# Variants of a minibinder against the phosphohistidine phosphatase SixA

The target is SixA, a phosphohistidine phosphatase from Pasteurellaceae. The site combines a hydrophobic patch, a group of basic side chains, several acidic residues and exposed loop backbone.

Target sequence: MKIWIMRHAEAGFNAPSDSLRTLTPDGLAMAKAQGKKLGEQFKQQHIALDKLLVSPYIRAMQTKEALIEGMQAVDFSQNFSNIEEQWDGITPDGIAESVLDYLSFLREEGARNVLIVSHLPLVFELVQALTQFQASVHFYPAVVAEIDWHRNNGQLISSI

Starting binder, 70 residues: SERLKRLAEKLAKIGGYDSIDDLTDDEIINFARDAFIKMIGPSEEFERIAEKALETGDLEEAMAEFAKFF

Every structure and binding outcome described here is computed rather than measured.

In the starting model, binder helix 1 lies against target D93, P121, F124 and E125. The end of helix 2 meets the hydrophobic patch (target L120, P121 and F124) and the loop carrying target F139 and Y140. Backbone near the binder's C-terminus hydrogen-bonds to target R7, H8, R21 and R59. Each design is made from, and compared with, the incumbent, meaning the best design so far.

## 1. P42M

The P42M variant is predicted to bind about as strongly as the starting design, which remains the incumbent. The backbone of binder P42, in the loop after helix 2, hydrogen-bonds to target Y140, whereas methionine makes no persistent contact. That bond therefore appears dispensable.

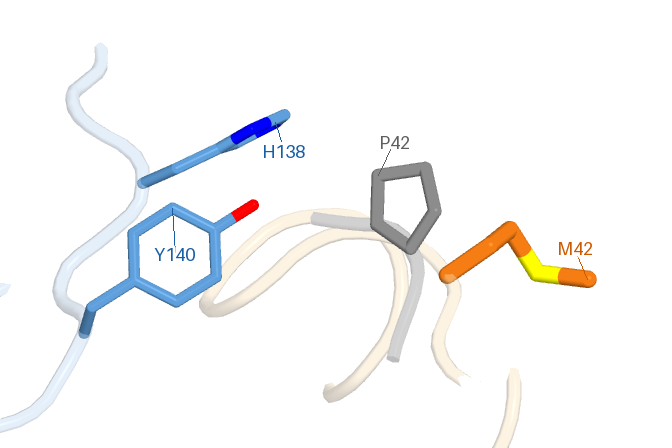
P42M with target H138 and Y140, showing the old side chain in gray, the new one in orange and target residues in blue. These views use one predicted model apiece and draw its polar contacts as dashes; the description keeps to bonds found in a majority of the models.

## 2. K38I and I40D

K38I with I40D amounts to a predicted downgrade in binding and is set aside. In helix 2, isoleucine 38 keeps the lysine's contact with target F124 and adds a backbone hydrogen bond to target H138. Aspartate 40 exchanges a backbone bond to target Y140 for a salt bridge with target R7. The bridge may not repay the cost of desolvating a carboxylate, but neither mutation is tested alone.

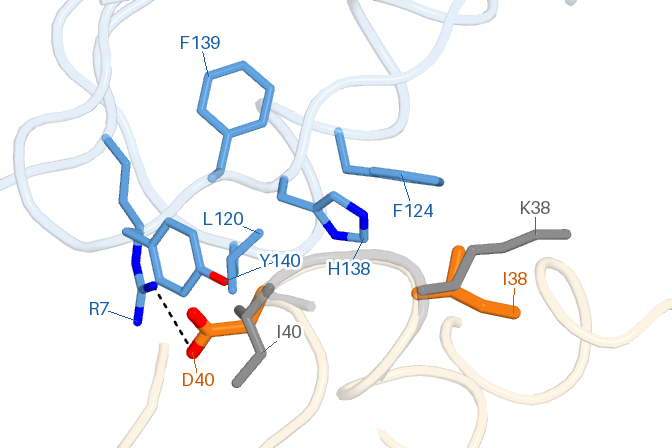
K38I and I40D with target R7, F124, H138 and Y140.

## 3. M39P and F69W

With M39P and F69W, predicted affinity falls far below the incumbent's, and both are discarded. Binder M39 normally rests on the hydrophobic patch and pairs its backbone with that of target F139, while the backbone of binder F69 bonds to target R7. The variant cannot be placed reliably. Proline lacks an amide hydrogen and could disrupt both helix 2 and the pairing, although the tryptophan may contribute.

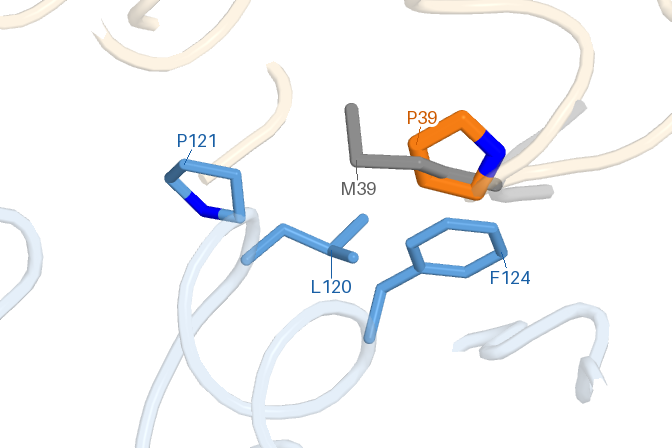
M39P with target L120, P121 and F124.

## 4. I14R and M39W

I14R with M39W yields a binder expected to grip the target far less firmly, so the incumbent stands. Binder I14, in helix 1, lies against target F124 and E125, sharing F124 with binder M39. No dependable bound arrangement emerges for the variant. Added charge and bulk around one hydrophobic surface are plausible causes that cannot be separated here.

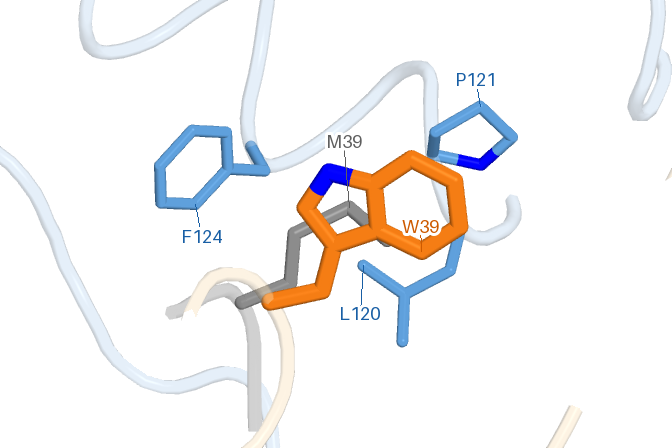
M39W with target L120, P121 and F124.

## 5. M39I

Modelled engagement of the target wanes sharply with M39I, which is not kept. Methionine's contacts with the patch and target F139 give way to an uncertain placement. Hydrophobicity alone is evidently insufficient at binder position 39, where a β-branched side chain probably lacks methionine's reach and flexibility.

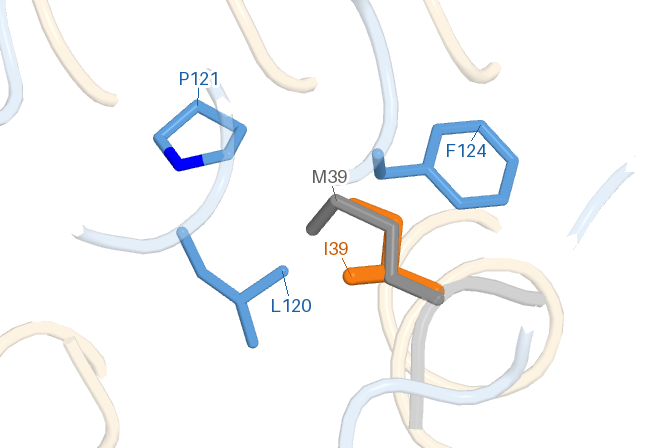
M39I with target L120, P121 and F124.

## 6. I40M

The I40M variant is predicted to bind more strongly and becomes the incumbent. Binder residue 40 retains its backbone hydrogen bond to target Y140 and now also nestles against target R7, L120 and Y140. The longer, unbranched side chain seems to reach surface that isoleucine leaves uncovered, without introducing a charge.

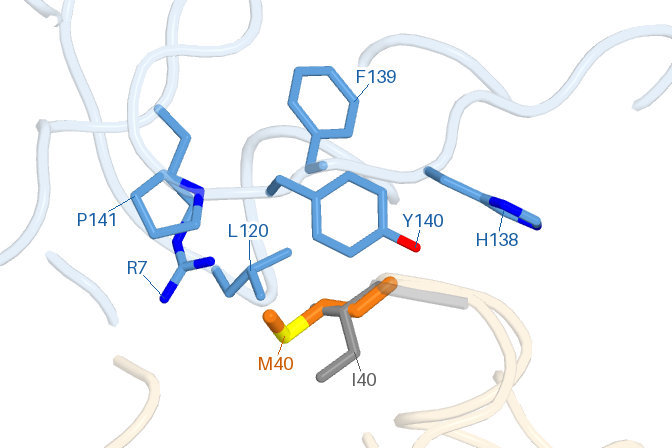
I40M with target R7, L120 and Y140.

## 7. L7H and M39F

L7H with M39F represents a large downgrade in computed binding and is dropped. Binder L7 only grazes target P92 and D93, whereas histidine meets target F13 as the binder shifts position. Phenylalanine 39 keeps methionine's contacts, but helix 1 loses its links to target D93, G94 and E125. Binder K10 instead pairs with target D18, near the like charge of target R21. This displacement may explain the loss, and either mutation could drive it.

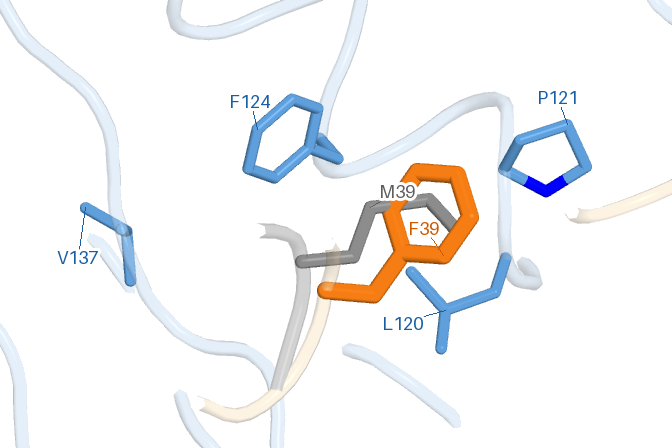
M39F with target L120, P121, F124 and V137.

## 8. F69V

With F69V, predicted affinity diminishes, and the incumbent is retained. This helix 4 position keeps its backbone bond to target R7. However, binder M40 loses contact with that arginine, while binder P42 gains a backbone bond to target Y140. The aromatic ring may therefore act indirectly, by helping to position M40.

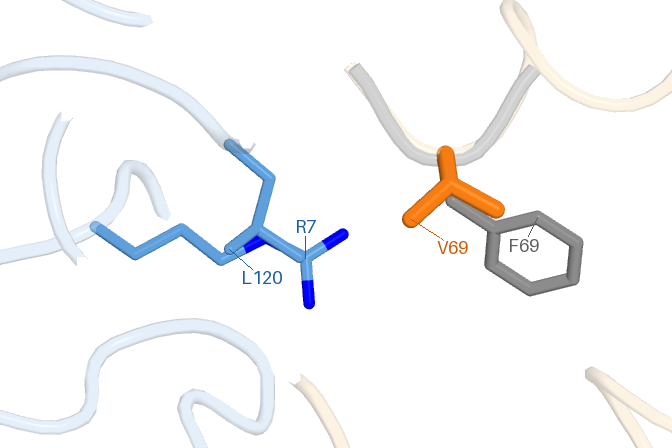
F69V with target R7 and L120.

## 9. M40E and F70W

M40E with F70W yields a binder modelled to hold the target less firmly, and neither is kept. Glutamate 40 forms a salt bridge with target R7 and still touches target Y140, but gives up the backbone bond to Y140 and the contact with target L120. At the binder's terminus, tryptophan preserves phenylalanine's packing but loses a backbone bond to target H119. As in design 2, an acid at position 40 accompanies a decline, again alongside another mutation.

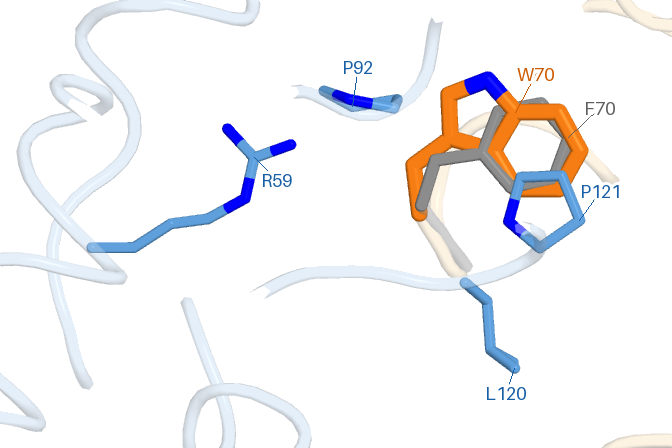
F70W with target R59, P92, L120 and P121.

## 10. M39Y and G41Y

Predicted engagement drops steeply with M39Y and G41Y, leaving the incumbent in place. Tyrosine 39 touches only target F124 and loses the backbone pairing with target F139. Binder G41, a loop residue that scarcely reaches the target, becomes a tyrosine lying against target L120 and H138 through Y140. Binder M40 meanwhile loses its contact with target R7 and its bond to target Y140, suggesting that the new packing displaces more valuable interactions.

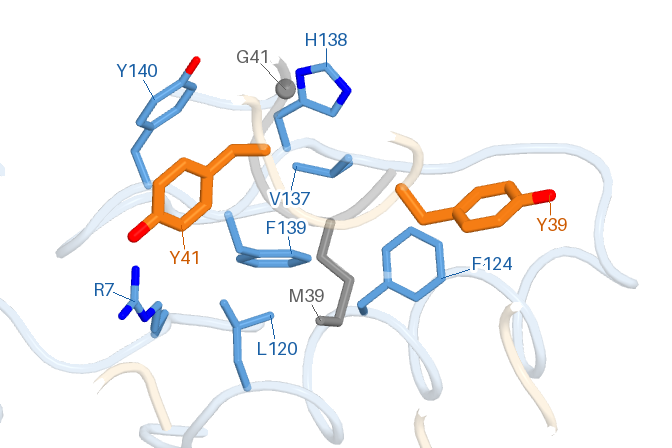
M39Y and G41Y with target L120, F124, H138, F139 and Y140.

## 11. F31I and A53G

The variant carrying F31I and A53G is predicted to bind more strongly, and both mutations pass into the incumbent. Neither binder position, in helices 2 and 3 respectively, contacts the target consistently before or after, and binder R3 loses its salt bridge with target D93. The contacts do not explain the gain, although altered packing within the binder is one possibility.

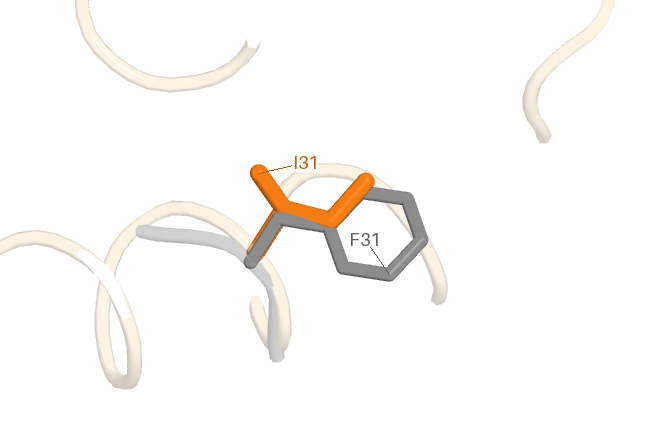
F31I, with no target residue near enough to be drawn.

## 12. M39L

M39L is a large predicted downgrade to binding and is discarded. Leucine reproduces methionine's contacts with the patch and its backbone pairing with target F139. Elsewhere, binder I14 parts from target F124 and E125, and binder R3 approaches the like-charged target R59. Branching at position 39 may change how helix 1 is seated even when local contacts survive.

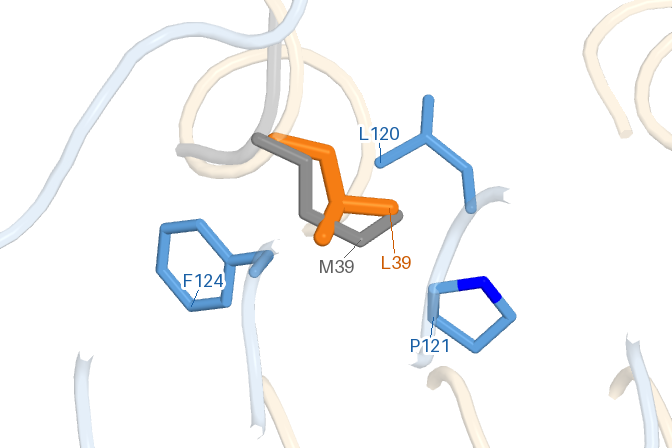
M39L with target L120, P121 and F124.

## 13. F70T

With F70T, predicted affinity improves, giving a new incumbent. Threonine still touches target P92 and L120 but releases target P121, which binder L7 now contacts. Its backbone keeps the bond to target R59 and exchanges target H8 for R21, while binder M40 loses its packing against target Y140. A smaller terminal residue plausibly lets helix 1 settle onto the patch.

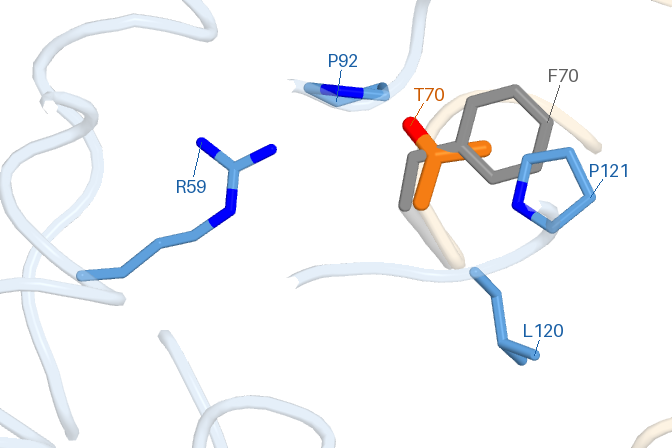
F70T with target R59, P92, L120 and P121.

## 14. K10H

K10H yields a binder expected to grip about as firmly as the incumbent, so lysine stays. Binder K10 touches target D93 and P121, bonds to the backbone of target G94 and forms a salt bridge with target E125. Histidine lies against P121 and E125 and hydrogen-bonds to the latter, while binder T70 loses contact with target P92. A polar partner for E125 appears sufficient without the salt bridge.

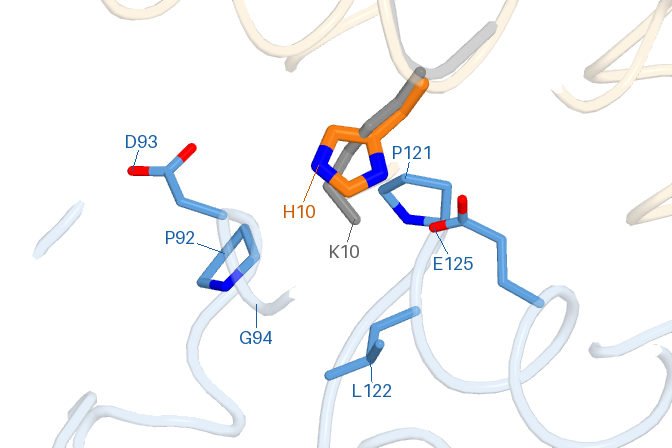
K10H with target D93, G94, P121 and E125.

## 15. T70Y

Computed engagement weakens greatly with T70Y, and threonine is retained. Tyrosine restores the phenylalanine pattern, touching target P121 and bonding through its backbone to target H8 instead of R21. Binder L7 loses P121, and new contacts from binder R3 and K38 do not compensate. This supports the inference that a ring at position 70 competes with helix 1 for space.

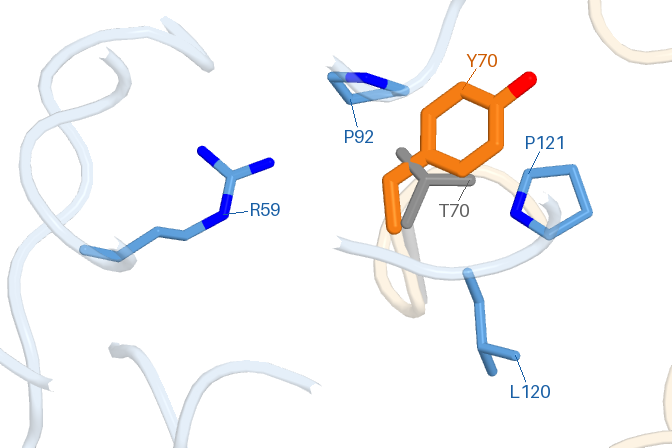
T70Y with target R59, P92, L120 and P121.

## 16. I14F and M39W

The variant with I14F and M39W is predicted to bind less strongly and is not carried forward. Tryptophan 39 maintains methionine's contacts, but phenylalanine 14 loses isoleucine's hold on target F124 and E125. Binder L7 and T70 also separate from target P121 and P92, respectively. Tryptophan can be placed here, unlike in design 4, yet the added bulk at either position may loosen the surrounding fit.

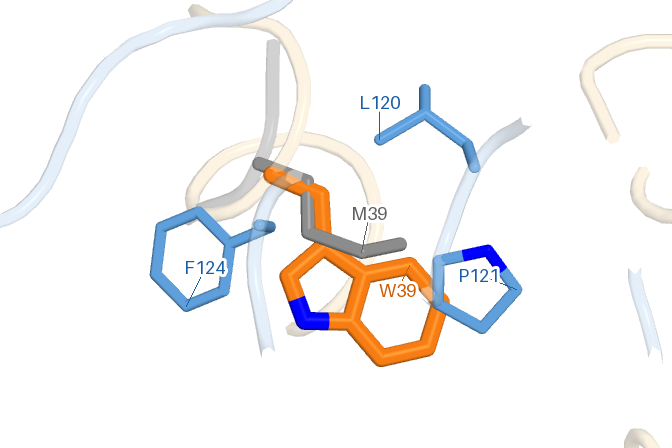
M39W with target L120, P121 and F124.

## 17. R6K

R6K is essentially neutral for predicted binding, and the incumbent stands. Binder R6, in helix 1, forms a salt bridge with target D93, which the shorter lysine only brushes. Binder T70 also loses contact with target P92. Neither interaction seems decisive, perhaps because exposed salt bridges compete with water and the proline contact is modest.

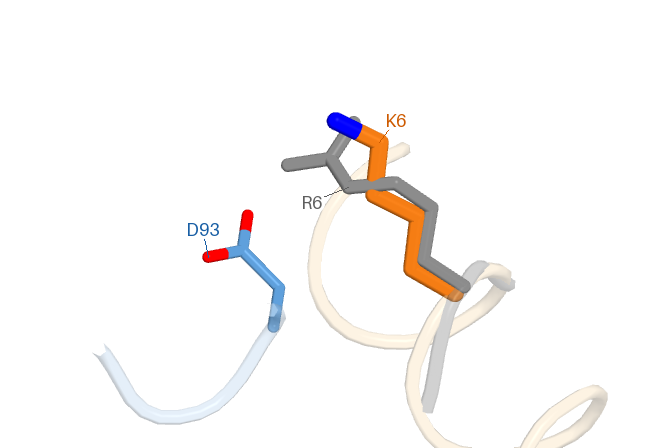
R6K with target D93.

## 18. R3K and I37H

With R3K and I37H, predicted affinity is roughly retained, and neither is adopted. Binder R3 only skims target D18 and D93, whereas lysine hydrogen-bonds to target Y57. Binder residue 37, in helix 2, stays at the fringe of target H138. Binder T70 loses its backbone bond to target R21, which may offset the new bond.

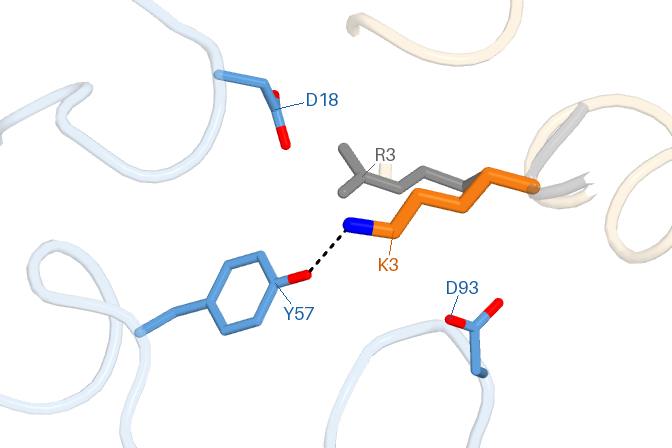
R3K with target D18, Y57 and D93.

## 19. R3K

R3K alone yields a binder modelled to grip about as firmly, leaving the incumbent unchanged. Lysine replaces arginine's glancing contacts with a salt bridge to target D18 and a hydrogen bond to target Y57, while binder T70 again loses its bond to target R21. Comparison with design 18 suggests that I37H also has little effect.

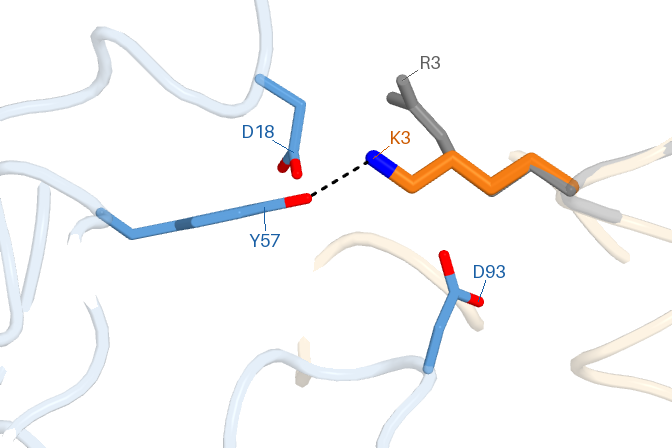
R3K with target D18, Y57 and D93.

## The best design and what the target favors

Design 13, which carries F31I, I40M, A53G and F70T, is the best overall. It is predicted to bind far better than the starting design, and its interface is modelled with confidence.

Final sequence: SERLKRLAEKLAKIGGYDSIDDLTDDEIINIARDAFIKMMGPSEEFERIAEKGLETGDLEEAMAEFAKFT

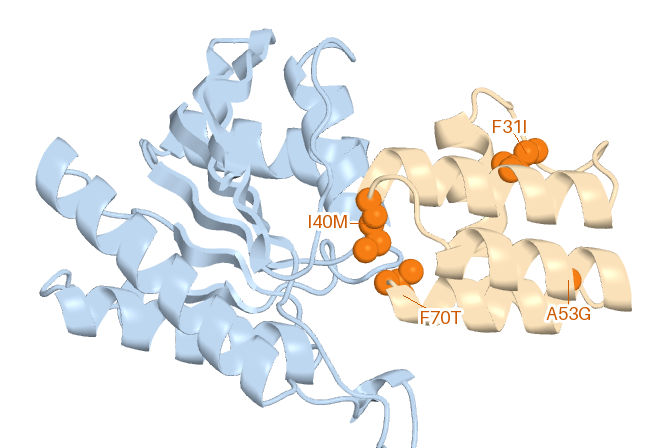
The whole final complex, with the target in pale blue, the binder in pale orange and side chains that differ from the start as orange spheres.

The predictions favor flexible, unbranched hydrophobic side chains at the end of binder helix 2. Binder M39 covers target L120, P121 and F124 while pairing with the backbone of target F139. Every design that replaces it fares worse, and isoleucine or leucine alone causes a large predicted loss. Binder M40 extends the packing to target R7 and L120 and keeps a backbone bond to target Y140. Acids at this position, tested only alongside other mutations, accompany weaker predicted binding despite pairing with R7.

At the C-terminus, the models favor backbone hydrogen bonds to target R7, R21 and R59, with phenylalanine over valine at binder position 69 and the small threonine over an aromatic residue at 70. Along helix 1, they favor keeping aliphatic L7 and I14 against target P121 and F124, with a polar partner for target E125 at binder position 10. The substitutions tried at binder positions 3, 6, 37 and 42 matter little, whereas the pair at 31 and 53 helps without steady target contact. The changes to avoid, on these predictions, are branching or rings at position 39, bulk at position 70, and mutations that draw helix 1 away from the hydrophobic patch.